# Residue replacements in a minibinder against a GreA/GreB domain protein

The target was a transcription elongation factor GreA/GreB C-terminal domain-containing protein from Bdellovibrionales.

Target sequence: MDKNQVLQTLLAQLHEDFKILKQAALATYEDATHEETKPENKYDTRALEASYLAGAQAQRVSDTSELILFCQNLRIRPQEKVAVGALVTVETTGKKNYFFFLPKGGGITIQDGTEQIQVMTPSSPLGKALLGLSQGDTAEITMSGQKKVYEILAVI

Starting binder sequence: SIEKIIKKLELNAKAAKKRLKEIANLIENNGEPSEEAEKEAKDLKAILAKIKKTLKKLKKEASQ

A model of the two together, with the target as the first chain:
Amino acid sequence: MDKNQVLQTLLAQLHEDFKILKQAALATYEDATHEETKPENKYDTRALEASYLAGAQAQRVSDTSELILFCQNLRIRPQEKVAVGALVTVETTGKKNYFFFLPKGGGITIQDGTEQIQVMTPSSPLGKALLGLSQGDTAEITMSGQKKVYEILAVI
Amino acid sequence: SIEKIIKKLELNAKAAKKRLKEIANLIENNGEPSEEAEKEAKDLKAILAKIKKTLKKLKKEASQ
Repeated sequence: MDKNQVLQTLLAQLHEDFKILKQAALATYEDATHEETKPENKYDTRALEASYLAGAQAQRVSDTSELILFCQNLRIRPQEKVAVGALVTVETTGKKNYFFFLPKGGGITIQDGTEQIQVMTPSSPLGKALLGLSQGDTAEITMSGQKKVYEILAVI
Repeated sequence: SIEKIIKKLELNAKAAKKRLKEIANLIENNGEPSEEAEKEAKDLKAILAKIKKTLKKLKKEASQ
């Protein structure tokens, strides 16, 4: 697994996502604020639906833009401890998971060959538990009332 | 126009679906979801349901 290739795949996905989010946010903002969409037909409820989305979409656009900028300026280098910029392999219950540690974008996934890689933030419950650890270390979190133990197989 | 409104709603639905998938990934791999993530998912599901209903109605009217 090549960290630079993973980063480039993620950047491509983020640019595509940003385009969709920006278009959706601009359309929602126009409907929420534009007087011409209010009065002339049976579609008045669409303006209310658009206003529900406006704030959440603006935040998503901002977060995605910030993540793109961060990734564009990220210098790829070897890392031995889990920190922002690290690609971490963990195992729990015999199944491997791959996390790319970034400041935003938790839950975003990309495909690198046959492997799925998920963005993990340091502020998430699992992210907090993994920070600063190295290959061979273990971390524990509680999920849905059950303890889960993760072993770090690699940090790169 | 009705086609412009349909396009706008389709873009909003697509964005909502993408965010819902991201939240599902957080729940599966990240520990218990925060109250903020659970609320966001609930709000997005409600909004997506309204968009789907409105799209179905508008597409039927546009085909006349």

All structures and outcomes described here were predicted by computation, and none was measured in the laboratory.

## 1. E22Q

In the starting binder, the first baseline, Glu22 of helix 1 lay against target Gly107 and Ile108, close to the like-charged Asp17. Predicted affinity decreased with glutamine, and no reliable binding pose emerged. Removing an apparent repulsion had not helped, for reasons the contacts did not reveal.

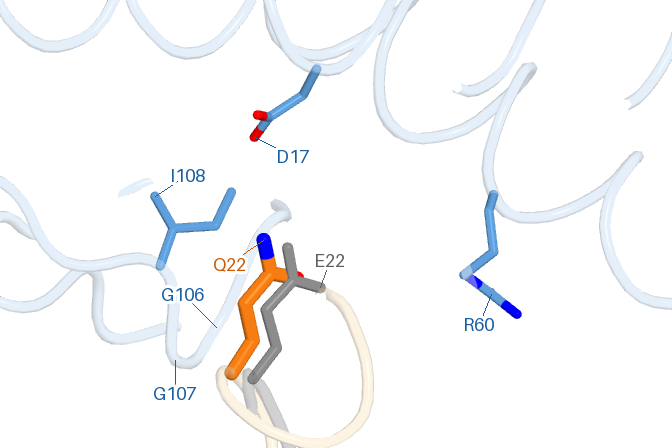
E22Q near target Asp17, Gly107 and Ile108, with the old side chain gray, the new one orange and target residues blue. These views use one predicted model apiece and draw its polar contacts as dashes; only those that persist from model to model count as bonds in the text.

## 2. L11E+N29Y+E61W

On binder helix 1, Leu11 touched target Gln23 and Ala24, while Asn29 grazed Gln118 and Tyr150. Glu61, on helix 2, formed a salt bridge with target Lys42. The modelled interface deteriorated when all three were replaced, leaving the binder's placement uncertain. Lost nonpolar packing, added bulk or the broken charge pair could each have contributed.

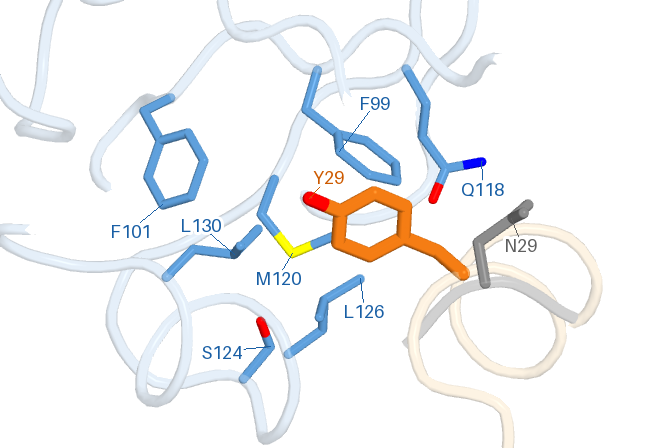
N29Y superimposed on the baseline pose, near target Phe99, Gln118, Met120 and Leu126.

## 3. N30D

Asn30, at the end of binder helix 1, made only glancing contact with target Met120, Leu126, Ile141 and Met143. With aspartate, predicted affinity rose sharply, and this design became the baseline.

The binder shifted so that Asp30 rested on target Pro125 and hydrogen-bonded to the Leu126 backbone. Binder Asn29 also gained packing against Leu126 and a hydrogen bond to target Gln118. Pro125 and Leu126 begin a target helix, where exposed backbone NH groups and a partial positive charge would probably suit a carboxylate better than a neutral amide.

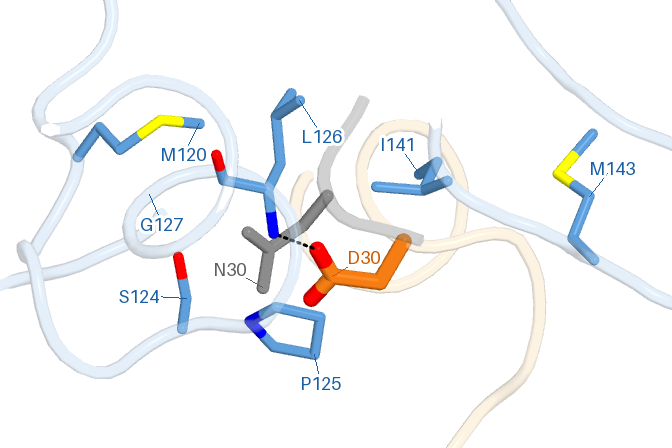
N30D beside target Ser124, Pro125, Leu126 and Gly127.

## 4. E22R

Binder Glu22, still lying against target Gly107 and Ile108, was replaced with arginine. Predicted affinity fell steeply, and the binder could not be placed with confidence. Together with the glutamine result, this suggested that the negative charge was useful here, although no salt bridge accounted for it.

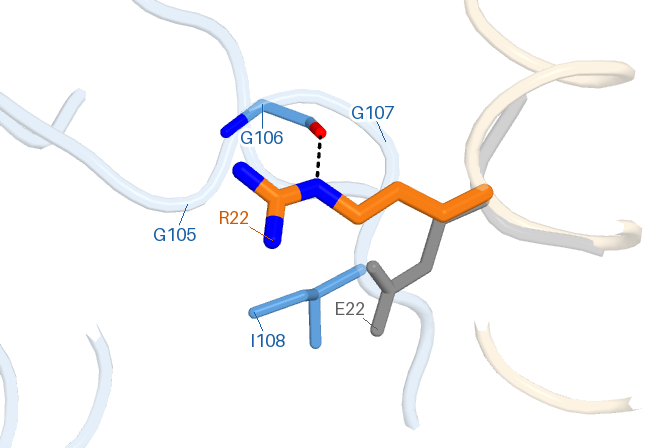
E22R alongside the target segment from Gly105 to Ile108.

## 5. L11I+N12H+K57Y

Binder Leu11 contacted target Gln23 and Ala24, and its neighbour Asn12 hydrogen-bonded to target Thr28 and Gln57. Lys57, on binder helix 2, had no consistent partner. The modelled interface deteriorated greatly, with no dependable pose. Branching at position 11 or a ring at position 12 may have fitted the target helix poorly, but neither was tested alone.

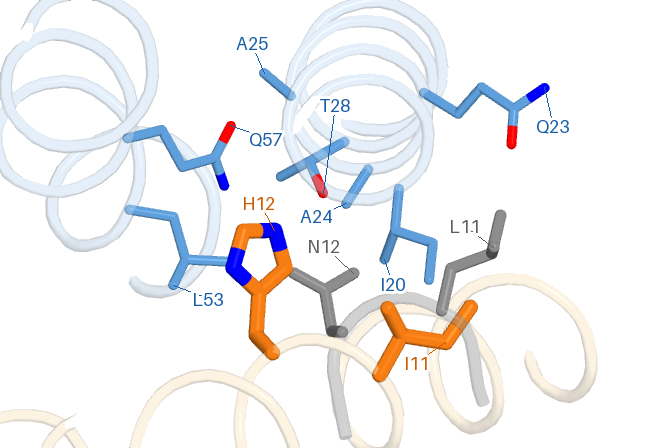
N12H and L11I facing target Gln23, Ala24, Thr28 and Gln57.

## 6. L26A+N29A

Two side chains on binder helix 1 were shortened. Leu26 had covered target Gly106 and Gly107, while Asn29 had nestled against Phe99, Met120 and Leu126 and hydrogen-bonded to Gln118. Predicted affinity decreased.

Binder Ala26 scarcely reached the target, and Ala29 kept only the Phe99 contact while adding a backbone hydrogen bond to target Tyr150. Binder Asn25 and Glu32 made new contacts with target Gln118 and Met143, respectively, which apparently could not repay the lost side-chain interactions.

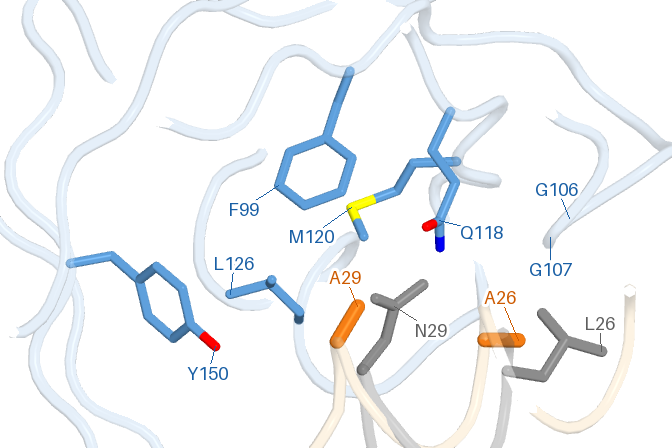
N29A and L26A with target Phe99, Gly106, Gly107, Gln118 and Tyr150.

## 7. L26Q+D30S+G31L

Binder Leu26 lay on target Gly106 and Gly107, and Asp30 engaged Pro125 and Leu126. Gly31, in the binder's loop, brushed target Met143 and Ser144. A large fall in predicted affinity followed their replacement, and the pose became uncertain. Losing the carboxylate was a plausible cause, though a polar residue at 26 or a less flexible loop could also have mattered.

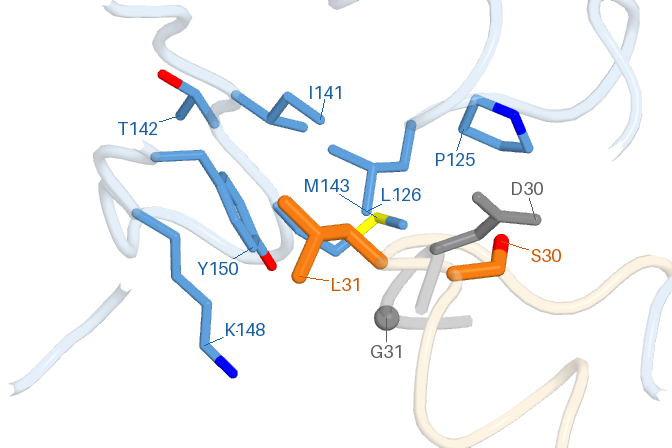
D30S and G31L near target Pro125, Leu126, Ile141 and Met143.

## 8. D30E+E32K+E40N

Of these binder residues, only Asp30 had steady partners, target Pro125 and Leu126. Glu32 in the loop and Glu40 on helix 2 had none. The modelled interface deteriorated severely, and no convincing pose remained. Glutamate preserved the charge at position 30 but may have been too long for the backbone hydrogen bond, an inference clouded by the accompanying charge changes.

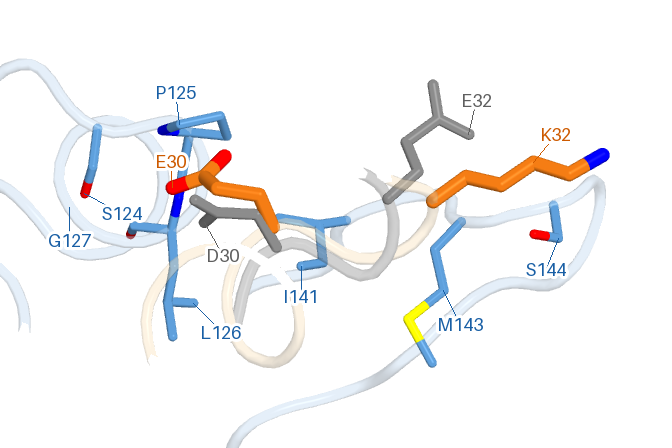
D30E and E32K superimposed on the baseline pose, near target Pro125, Leu126 and Ser144.

## 9. N29D

Binder Asn29 sat against target Phe99, Met120 and Leu126, with a hydrogen bond to Gln118. Aspartate made predicted affinity fall sharply and left the binding geometry unresolved. Although similar in shape, it lacks the amide's hydrogen-bond donor and would probably be costly to bury among these nonpolar side chains.

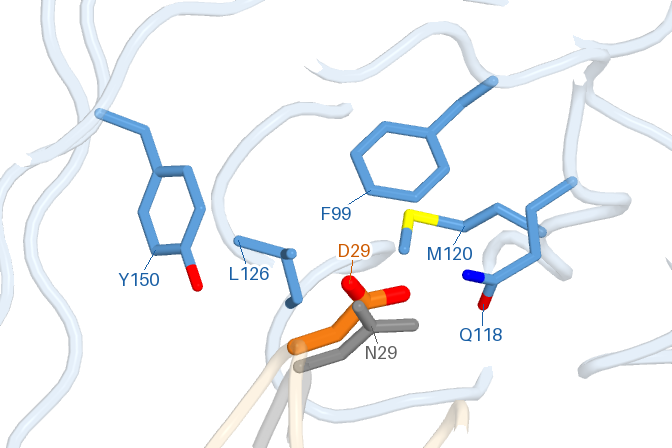
N29D superimposed on the baseline pose, among target Phe99, Gln118, Met120 and Leu126.

## 10. E22D+D30N+K57E

This design shortened binder Glu22, which touched target Gly107 and Ile108, restored asparagine opposite target Pro125 and Leu126, and reversed the charge of the binder's unengaged Lys57. Predicted affinity decreased greatly, with no trustworthy pose. Undoing N30D could have been sufficient, so little could be concluded about the other replacements.

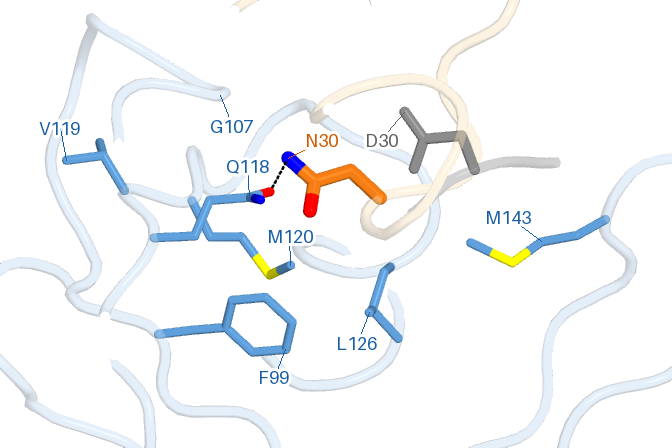
D30N with target Phe99, Met120, Leu126 and Met143.

## 11. L26V

Binder Leu26, resting on target Gly106 and Gly107, was replaced with the smaller valine. The modelled interface improved, and L26V joined N30D in the baseline. Val26 contacted only Gly106. A compact nonpolar group may have fitted more easily against this glycine backbone, though the contacts alone did not explain the gain.

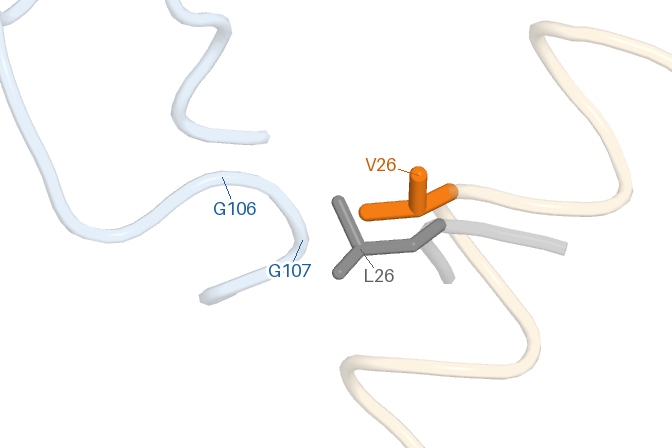
L26V opposite target Gly106 and Gly107.

## 12. S1T+E28S+D30N

Neither the binder's terminal Ser1 nor Glu28 on helix 1 had a lasting target contact, whereas Asp30 engaged target Pro125 and Leu126. Predicted affinity fell far below the baseline.

Thr1 and Ser28 remained unengaged. The binder moved, and Asn30 exchanged the aspartate's contacts for a backbone hydrogen bond to target Tyr150. Some contacts formed elsewhere, but binder Lys14 and Lys18 lost their packing against target Ile20 and Asp17, respectively. Asp30 again appeared to set the position of the whole helix.

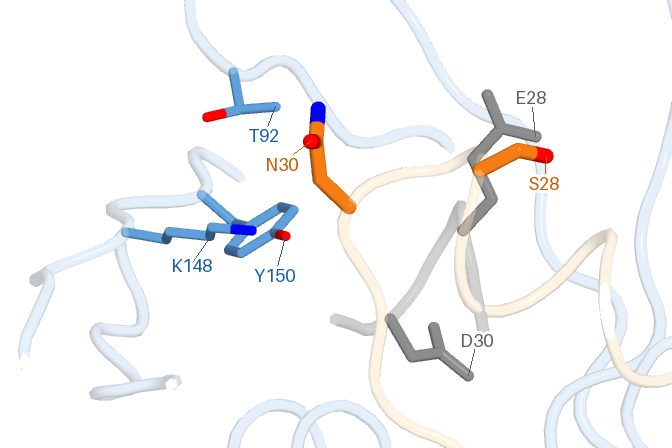
D30N and E28S near target Thr92, Lys148 and Tyr150, with the baseline superimposed on this design's pose.

## 13. L11Y+N12K+A62L

In the baseline, binder Leu11 touched target Gln23, and Asn12 now only skimmed Ala24, Tyr52 and Gln57. Ala62, on binder helix 2, had no regular partner. Predicted affinity increased, and all three replacements were carried forward.

Tyr11 kept the Gln23 contact and Leu62 stayed free. Lys12 lay along target Ala27 and Thr28 and formed salt bridges with Asp31 and Glu49. Binder Lys8, Glu40 and Lys50 gained contacts with target Glu30, Tyr52 and Thr45, respectively, while Val26 lost its Gly106 contact. Lysine's ability to cross a helix surface and reach acidic groups offered a likely explanation, although its contribution was not isolated.

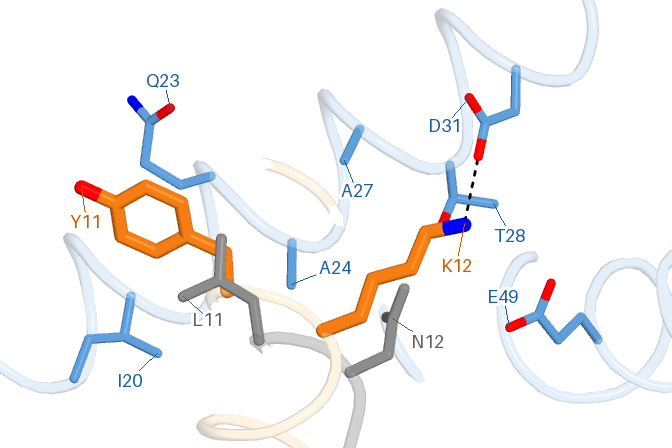
N12K and L11Y facing target Gln23, Ala27, Thr28, Asp31 and Glu49.

## 14. E32M

Glu32, in the binder's loop, had by now acquired a hydrogen bond to target Ser144. With methionine, the modelled interface deteriorated greatly. Met32 only brushed target Met143 and Ser144, the pose shifted, and helix 2 lost contacts with target Thr45, Glu49 and Tyr52. The polar link may have helped orient the binder in a way that a nonpolar side chain could not.

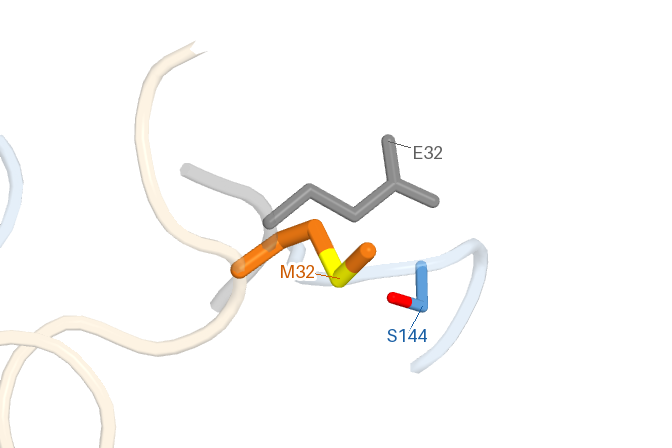
E32M next to target Ser144.

## 15. K4R

Lys4, early in binder helix 1, had no persistent target contact. Arginine left predicted affinity essentially unchanged, and the baseline was retained. Arg4 formed a salt bridge with target Glu30, while helix 2 lost contacts with target Thr45, Glu49 and Tyr52. These effects may have cancelled, or both may have mattered little.

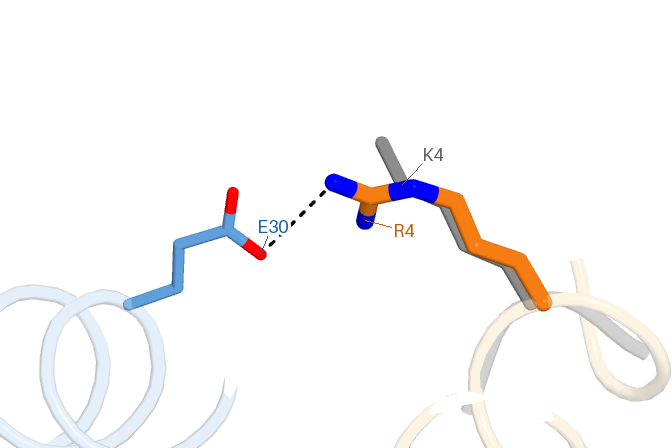
K4R next to target Glu30.

## 16. Y11F+E40S+L44P

Binder Tyr11 touched target Gln23, while Glu40 and Leu44 on helix 2 both leaned on target Tyr52. Predicted affinity decreased steeply, and no pose could be assigned reliably. Proline lacks the backbone NH needed within a helix and may have disrupted the binder's fold, although the other replacements could have shared responsibility.

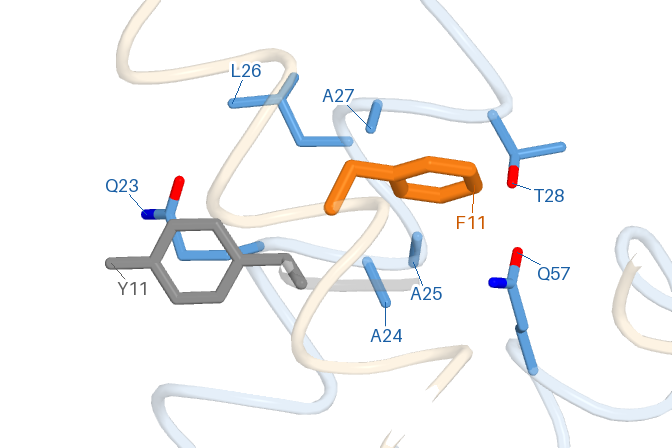
Y11F superimposed on the baseline pose, near target Gln23, Ala24 and Ala27.

## 17. K18I+D43Q

Lys18, midway along binder helix 1, lay against target Asp17 and formed a salt bridge with it. Asp43, on binder helix 2, had no stable target partner. Predicted affinity rose, making this design the baseline.

Ile18 gave up the salt bridge but contacted both Asp17 and Ile20 of the target. Binder Gln43 remained unengaged, and Glu40 lost touch with target Tyr52. Nonpolar packing plausibly outweighed the charge pair, though an indirect effect of D43Q could not be excluded.

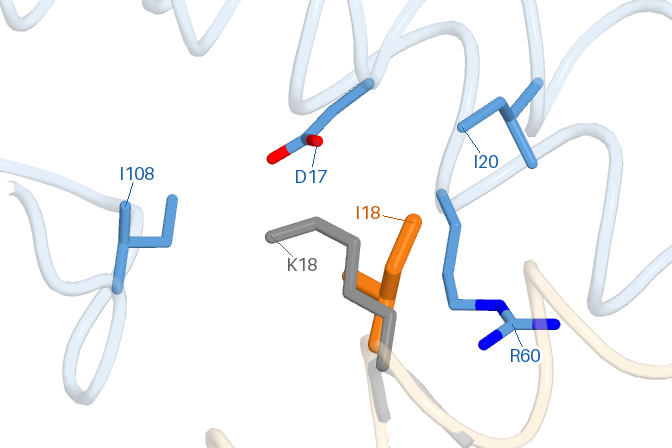
K18I among target Asp17, Ile20, Arg60 and Ile108.

## The final design and the target's preferences

Design 17 was the best overall, carrying L11Y+N12K+K18I+L26V+N30D+D43Q+A62L. Its predicted affinity was far above that of the starting binder, and its interface was modelled with confidence.

Final binder sequence: SIEKIIKKLEYKAKAAKIRLKEIANVIENDGEPSEEAEKEAKQLKAILAKIKKTLKKLKKELSQ

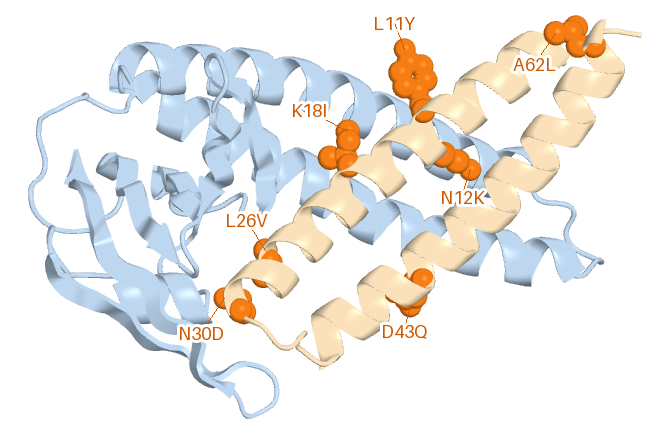
The final complex, with the target pale blue, the binder pale orange and side chains that differ from the start as orange spheres.

The predictions favored an interface carried by binder helix 1. The clearest preferences were for aspartate at position 30, hydrogen-bonded to the target's Leu126 backbone, and neutral asparagine at 29, set against target Phe99, Met120 and Leu126 and bonded to Gln118. Near target Gly106 to Ile108, they favored glutamate at 22 and compact valine at 26, while binder Asn25 bonded to the Gly107 backbone. In the loop, glutamate at 32 was preferred to methionine.

On the less direct evidence of combined replacements, they favored tyrosine at 11 and isoleucine at 18 around target Ile20, and lysine at 12 opposite target Asp31. The binder's unchanged Lys8 similarly paired with target Glu30.

Changes to avoid, by the same predictions, included neutralizing or reversing the charge at 22, placing an acid at 29, giving up aspartate at 30 and, probably, putting proline within helix 2.